# Fitting a nanobody to a DUF3297 protein from Malikia

A phenylalanine on a helix is the most distinctive residue of this site on the target, a DUF3297 domain-containing protein from Malikia. The rest of the site is mostly loops and strands, with a mix of nonpolar and charged side chains.

The target sequence, possibly one domain of the protein: MSDNRPALPDHLSIDPRSPHHVAAVFEHDIGILFNGKDRSDVCEYCISEGWVKVPAGKTVDRKGFPLLIKLKGQVEVFYR

The binder begins as this nanobody: EVQLVESGGGLVQAGGSLRLSCVASGIIISNSILAWYRQPPGNERDWVATIPRGNRLYADSVKGRFTVSRDNAKNTLYLQMNSLEPEDTATYYCWDYINEIWGQGTLVTVSS

Computed backbone of the complex, before any changes:
């Protein structure tokens, strides 16, 4: 059986409401390096623009919903 | 009529383990993204772990000690917590990103 995993996109979000959500990619285990470090908390990335979004730690918005923060840096992605 | 109900919390000694459950009703969890958050006494809710479909995301503070998982047949999200520390003391909440609802929480107390 050939490897039929989809190419990892330039921009990917875990949020199914996002236009950058690609459900087929999430059928597989994805690794993300940010500035060379393997991160386990990346909710959205963009390789060409050089950023990731990660949970903001101890913050939620005014509606009580989880917040993300954007971190700028070098992004590499791969299937594990 | 979407509900998330957490259970499995309790008092445990440092170094111990607990498994939390979040039973969902009114939704099919395989169609959503679920997460665990925790709120230490007197503090804001902190992210712990998220399970999109087959991938798992963790806060750095729990990586290697906690495992998030789900059982689609039981419509249940789990959090296996090992090597517990007093700093893990919190009320643990389940969150559904799609329906934007919280569960009511289950208290975990880790004694030294």
């Amino acid at each position: 059986m050939s490897d039929n995993r989809p190419a990892l996109p330039d921009h990917l979000s875990i949020d199914p409401r996002s236009p950058h959500h690609v459900a087929a990619v999430f059928e597989h285990d994805i690794g993300i390096l940010f500035n060379g470090k393997d991160r386990s908390d990346v909710c959205e990335y963009c390789i060409s623009e050089g950023w990731v979004k990660v949970p903001a730690g101890k913050t939620v918005d005014r509606k009580g919903f989880p917040l993300l923060i954007k971190l700028k840096g070098q992004v590499e992605v791969f299937y594990r | 009529e979407v509900q998330l109900v957490e259970s499995g919390g309790g008092l445990v000694q440092a170094g111990g383990s607990l498994r939390l459950s979040c039973v969902a009703s009114g939704i099919i969890i395989s169609n959503s993204i679920l997460a665990w958050y925790r709120q230490p006494p007197g503090n804001e809710r902190d992210w712990v772990a998220t399970i999109p479909r087959g991938n798992r995301l963790y806060a750095d503070s729990v990586k290697g000690r906690f495992t998030v998982s789900r059982d689609n047949a039981k419509n249940t999200l789990y959090l296996q917590m090992n090597s517990l520390e007093p700093e893990d003391t919190a009320t643990y909440y389940c969150w559904d990103y799609i329906n934007e609802i919280w569960g009511q929480g289950t208290l975990v107390t880790v004694s030294s």

Every structure and binding outcome here is computed, and none is measured in an assay. Numbering runs sequentially along each chain, without an antibody scheme. All edits are to the binder, and each mutant is made from and compared with the incumbent, the best design so far.

## Mutant 1

Changing Tyr97 to Glu would impair predicted recognition of the target. True?

Prediction: True, recognition would be impaired. In CDR3, Tyr97 only grazes target Arg17, yet with glutamate the binder has no reliable placement. So faint a contact does not explain the loss. The starting design stays.

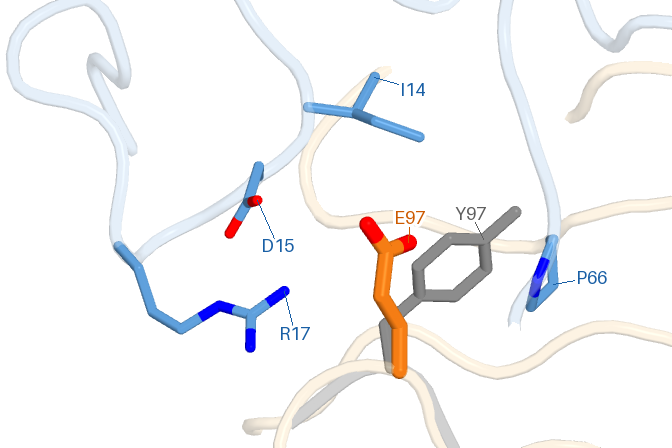
Tyr97 to Glu, with the old side chain gray, the new one orange, and target Ile14, Asp15, Arg17 and Pro66 blue. The close-ups each come from a single predicted structure, whose polar contacts are dashed; the text follows the consensus of the predictions, so the two can differ.

## Mutant 2

Is the Asn55 to Ile mutant expected to be a poorer binder than the incumbent?

Prediction: Yes, a poorer binder. Asn55, in CDR2, brushes target Phe26, His28, Asp29 and Ile30. Isoleucine leaves the pose uncertain, which suggests that nonpolar character alone is not enough here. The edit is dropped.

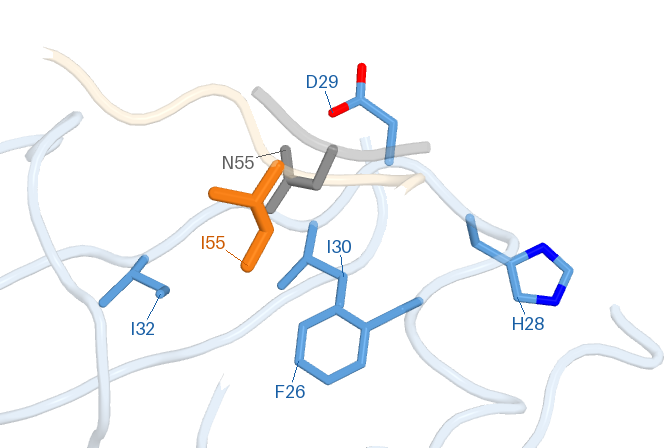
Asn55 to Ile beside target Phe26, His28, Asp29, Ile30 and Ile32.

## Mutant 3

Is modelled binding worse after Gly54 to Leu?

Prediction: Yes, the mutant binds worse. This CDR2 glycine makes a backbone-to-backbone hydrogen bond with target Phe26. With leucine no dependable complex emerges, perhaps because a bulky side chain crowds that close approach. Gly54 stays.

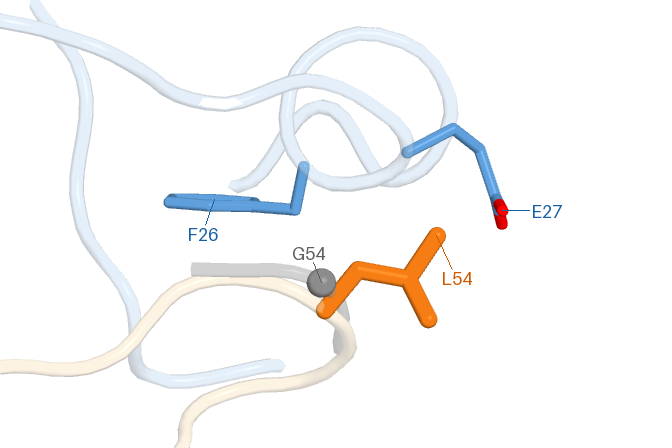
Gly54 to Leu beside target Phe26 and Glu27.

## Mutant 4

Ile33 to Asp together with Tyr58 to Phe would impair predicted recognition. True?

Prediction: True, recognition would suffer. Ile33 in CDR1 rests against target Ile14 and Pro16, while Tyr58 in CDR2 hydrogen-bonds through its backbone to target Ser40. The mutant cannot be placed with confidence. A charge against a nonpolar patch is a plausible cause, but neither edit is tested alone. Both are dropped.

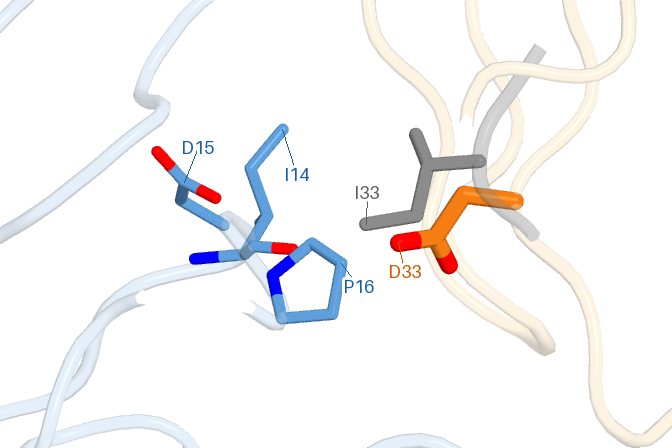
Ile33 to Asp beside target Ile14, Asp15 and Pro16.

## Mutant 5

Is the Leu57 to Phe mutant predicted to be a poorer binder than the incumbent?

Prediction: Yes, a poorer one. Leu57 in CDR2 nestles against target Ile14, Ser40 and Cys43. Phenylalanine is also nonpolar, but it gives no trustworthy pose, so its broad, rigid ring may not fit. Leu57 stays.

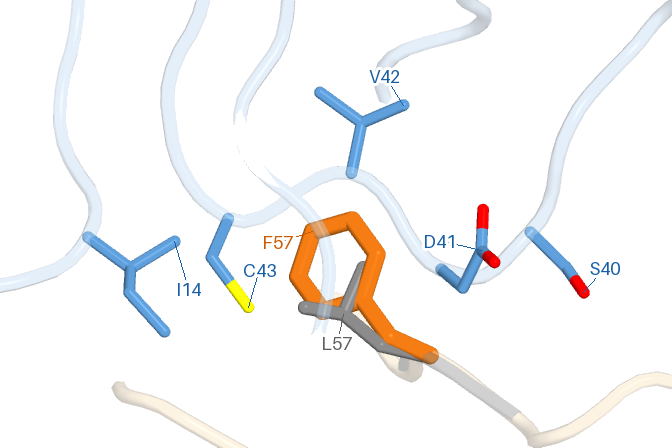
Leu57 to Phe among target Ile14, Ser40, Asp41, Val42 and Cys43.

## Mutant 6

Is the nanobody expected to bind worse after Tyr97 to Ser?

Prediction: Yes, it binds worse. Serine keeps a hydroxyl but gives up the ring, and the binder's position becomes uncertain. The ring may help shape CDR3, since its light touch on target Arg17 explains little. The incumbent stands.

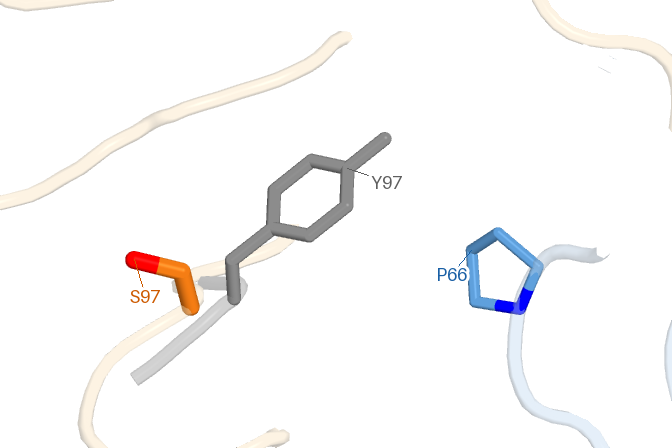
Tyr97 to Ser near target Pro66.

## Mutant 7

Asn55 to Tyr would impair predicted recognition of the target. True?

Prediction: Not true; recognition would improve greatly. Where asparagine only skims the surface, tyrosine lies against target Ile14, Phe26, Ile30 and Ile32 and hydrogen-bonds to the backbone of target Val42. It appears to suit a nonpolar pocket with a polar backbone group within reach.

Elsewhere, binder Tyr37 and Arg45 pick up target Thr59, while binder Asp46 loses target Lys58. This mutant becomes the incumbent.

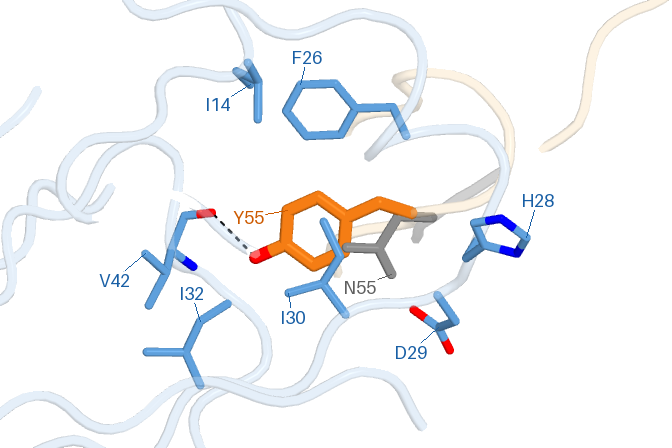
Asn55 to Tyr among target Ile14, Phe26, Ile30, Ile32 and Val42.

## Mutant 8

Is the Tyr97 to Val mutant modelled as a poorer binder than the new incumbent?

Prediction: Yes, a poorer binder. Tyr97 now leans on target Pro66, whereas valine finds no steady partner. The pose shifts: binder Glu100 gains a salt bridge to target Lys63, but binder Ile33 parts from target Ile14 and Asp15. A smaller nonpolar group seems unable to stand in for the ring, and Tyr97 stays.

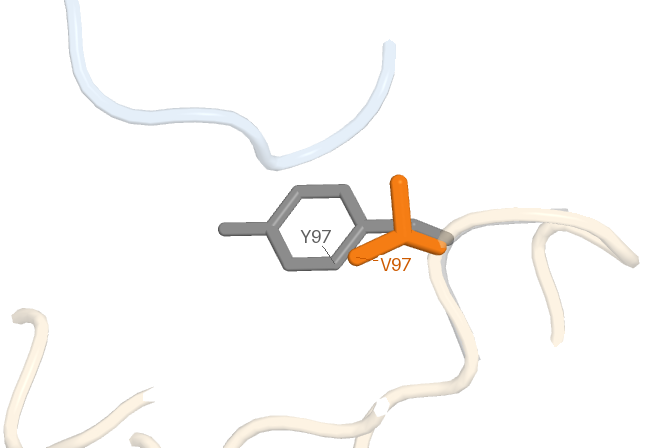
Tyr97 to Val, with no target residue near enough to be drawn.

## Mutant 9

Is computed binding worse after Tyr55 to Val and Trp95 to Phe?

Prediction: Yes, the mutant binds far worse. It gives up both the pocket-filling tyrosine and the CDR3 tryptophan that covers target Phe65 and Pro66, and no convincing pose remains. Both replacements are smaller and may leave gaps, though their shares of the loss are unknown. Neither is kept.

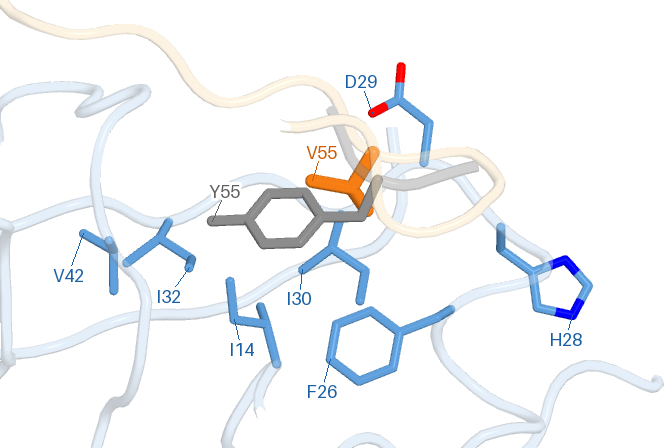
Tyr55 to Val among target Ile14, Phe26, Ile30, Ile32 and Val42.

## Mutant 10

Tyr55 to Phe would impair predicted recognition. True?

Prediction: True, and severely. The ring still meets target Ile14, Phe26 and Ile30, but the hydrogen bond to target Val42 and the contact with target Ile32 disappear. Only the hydroxyl is removed, so it probably anchors the ring and satisfies a backbone group in the pocket. Tyr55 stays.

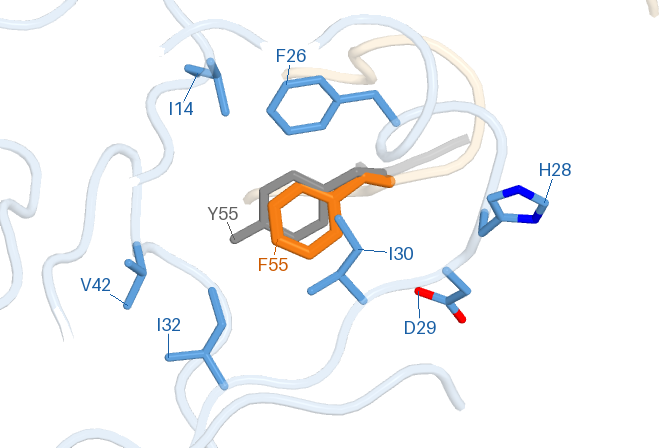
Tyr55 to Phe among target Ile14, Phe26, Ile30, Ile32 and Val42.

## Mutant 11

Is the Ile33 to Leu mutant expected to be a poorer binder than the incumbent?

Prediction: No, it is a better binder. Isoleucine touches target Ile14, Asp15 and Pro16, and leucine keeps only Pro16, so the local contacts do not explain the gain.

Moving the side chain's branch point may let the binder settle differently. Framework Tyr37 trades target Thr59 for contact with target Val60 and a hydrogen bond to the backbone of target Gly64, and binder Asp46 regains target Lys58. Leu33 joins Tyr55 in the incumbent.

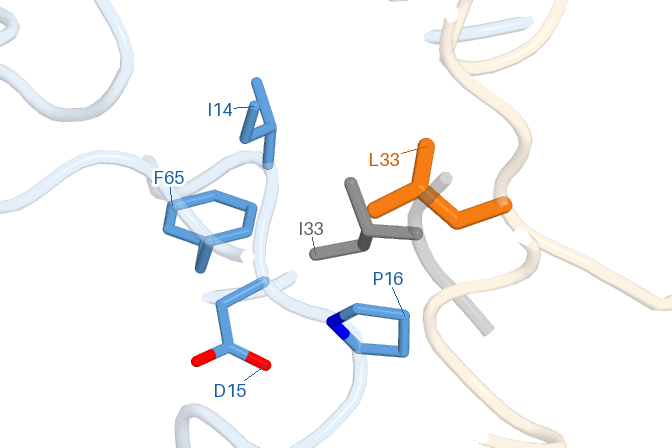
Ile33 to Leu beside target Ile14, Asp15, Pro16 and Phe65.

## Mutant 12

Is the nanobody predicted to bind worse after Leu57 to Tyr?

Prediction: Yes, far worse. Leucine here fits against target Ile14, Asp41 and Cys43, and tyrosine leaves the binder without a reliable pose. As with phenylalanine, an aromatic ring seems too large for the space. Leu57 stays.

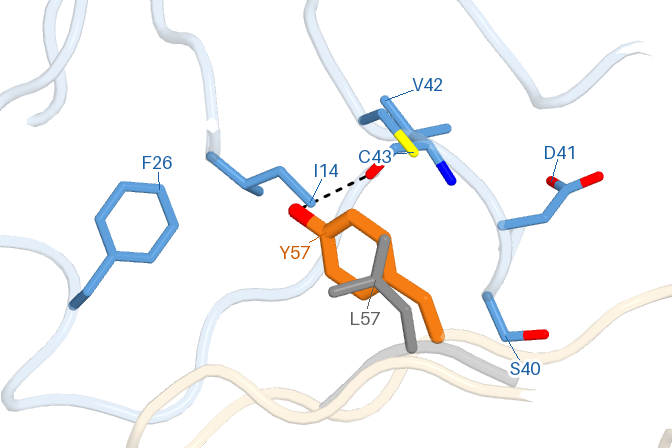
Leu57 to Tyr among target Ile14, Phe26, Ser40, Asp41 and Cys43.

## Mutant 13

Tyr97 to Ala would impair modelled recognition of the target. True?

Prediction: True, recognition would be impaired. Both side chains touch target Phe65, but in the mutant, binder Trp47 loses target Pro66 and binder Tyr55 loses a backbone hydrogen bond with target His28. Other contacts form, so the cause is unclear, though a role for the ring in supporting CDR3 would fit. The incumbent stands.

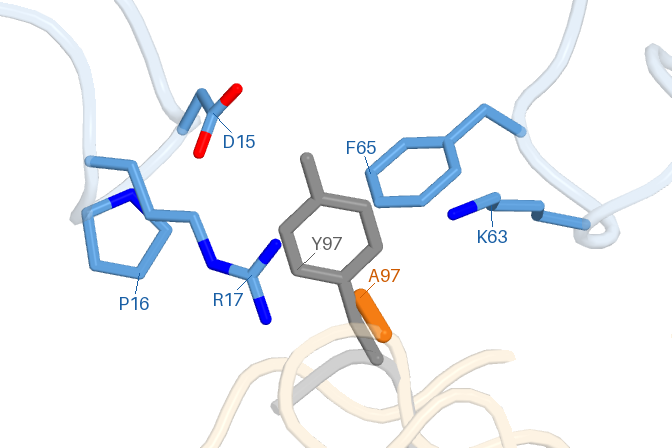
Tyr97 to Ala near target Pro16, Arg17, Lys63 and Phe65.

## Mutant 14

Is the mutant with Leu57 to Thr and Glu100 to Asp expected to be a poorer binder?

Prediction: Yes, a far poorer binder, with no dependable pose. Threonine offers less nonpolar surface than leucine to target Ile14 and Cys43. In CDR3, aspartate shortens the side chain that forms a salt bridge with target Lys63. Either edit or both could be responsible, and both are dropped.

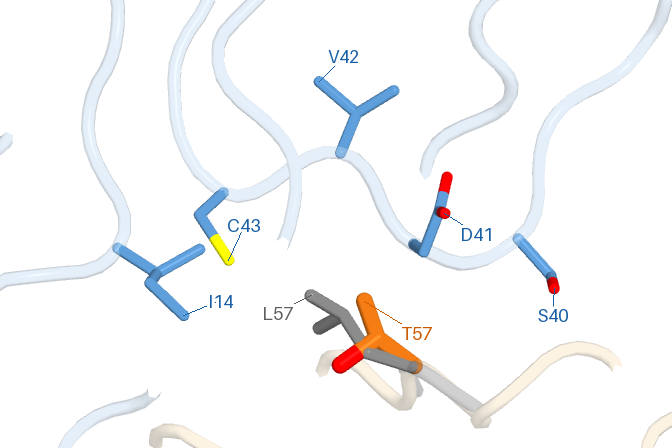
Leu57 to Thr among target Ile14, Ser40, Asp41, Val42 and Cys43.

## Mutant 15

Is modelled binding worse after Gly54 to Ala and Arg56 to Lys?

Prediction: No, the mutant binds better. Ala54 keeps the backbone hydrogen bond with target Phe26 and adds contact with target Glu27 and His28. Also in CDR2, Arg56 has a backbone hydrogen bond to target Asp29, whereas Lys56 merely brushes target Asp29 and Ser40.

A methyl group may fill a space too tight for leucine, but neither edit is tested alone, so the credit belongs to the pair. Both pass into the incumbent.

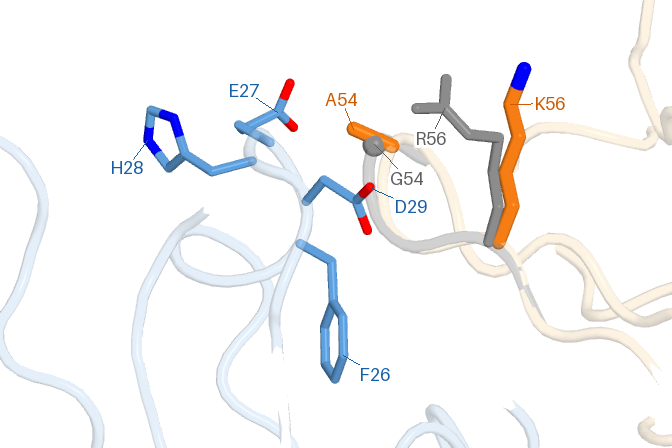
Gly54 to Ala and Arg56 to Lys beside target Phe26, Glu27, His28 and Asp29.

## Mutant 16

Pro52 to Leu together with Ile98 to Glu would impair predicted recognition. True?

Prediction: Not true; recognition stays about steady. In CDR2, Leu52 keeps proline's contact with target Ile14 and also reaches target Phe26. In CDR3, Ile98 lies against target Pro16 and Arg17, while Glu98 hardly reaches that arginine. Gains and losses might offset each other in this pose. The incumbent is unchanged.

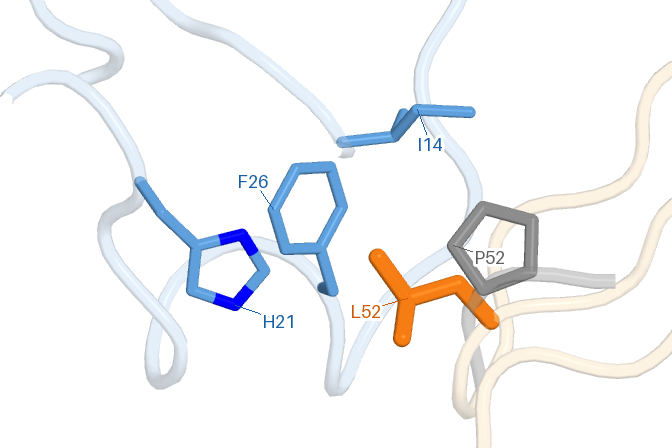
Pro52 to Leu beside target Ile14, His21 and Phe26.

## Mutant 17

Is the mutant with Pro52 to Leu alone expected to be a poorer binder than the incumbent?

Prediction: Yes, a far poorer binder. It takes a different pose, with Leu52 against target Ile14, Asp41 and Cys43. Proline's rigid ring may help hold CDR2 in shape, but the contacts do not explain why leucine is tolerated alongside binder Glu98. Pro52 stays.

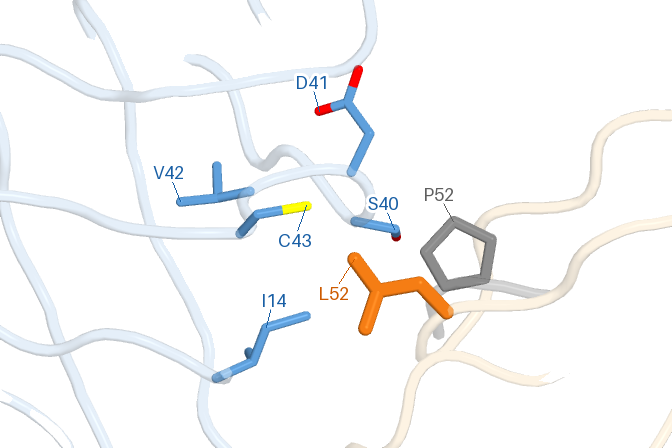
Pro52 to Leu among target Ile14, Ser40, Asp41, Val42 and Cys43.

## Mutant 18

Is computed binding worse after Ile98 to Glu alone?

Prediction: Yes, the mutant binds worse. Glutamate gives up isoleucine's snug contact with target Pro16 and Arg17 and forms no salt bridge with the arginine in return. Nonpolar contact seems more useful here than opposite charge, and Ile98 stays. Each edit of mutant 16 is thus harmful alone, so their predicted effects do not simply add.

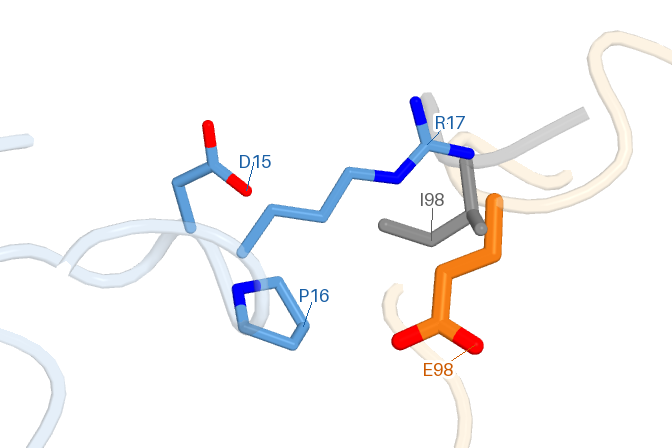
Ile98 to Glu beside target Asp15, Pro16 and Arg17.

## Which design comes out best?

Mutant 15 does, carrying Ile33 to Leu, Gly54 to Ala, Asn55 to Tyr and Arg56 to Lys. It is predicted to bind far better than the starting design, and its interface is modelled with confidence.

Its sequence: EVQLVESGGGLVQAGGSLRLSCVASGIIISNSLLAWYRQPPGNERDWVATIPRAYKLYADSVKGRFTVSRDNAKNTLYLQMNSLEPEDTATYYCWDYINEIWGQGTLVTVSS

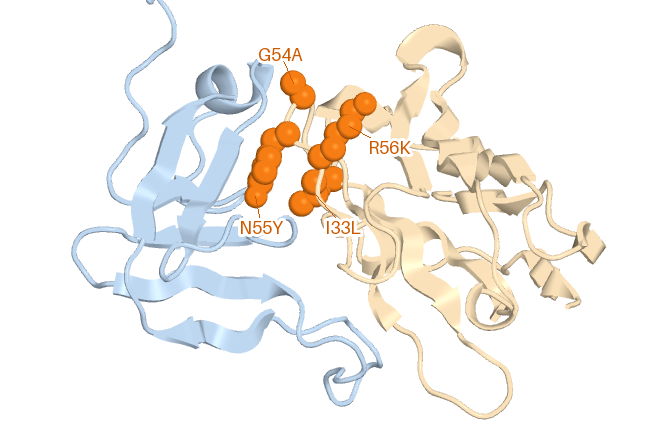
The whole final complex, with the target pale blue, the binder pale orange, and side chains that differ from the start as orange spheres.

## What does this target want from a binder?

The predictions favor, above all, tyrosine at binder position 55, with its ring among target Ile14, Phe26, Ile30 and Ile32 and its hydroxyl bonded to the backbone of target Val42. Elsewhere in CDR2 they favor proline at 52, a small residue at 54 (alanine, tested with lysine at 56) and leucine at 57. Backbone hydrogen bonds tie binder Ala54 to target Phe26 and binder Tyr58 to target Ser40.

Around target Pro16, they favor aliphatic side chains, namely binder Leu33 and Ile98. Binder Tyr97 is preferred to every replacement tried. The final model also has binder Tyr37, Trp95 and Trp102 against target Pro66, with salt bridges from binder Glu100 to target Arg17 and binder Asp46 to target Lys58, though no single edit tests these.

The predictions disfavor a nonpolar side chain without the hydroxyl at binder position 55, bulk at 54, aromatic rings at 57, and leucine at 52 or glutamate at 98 on its own.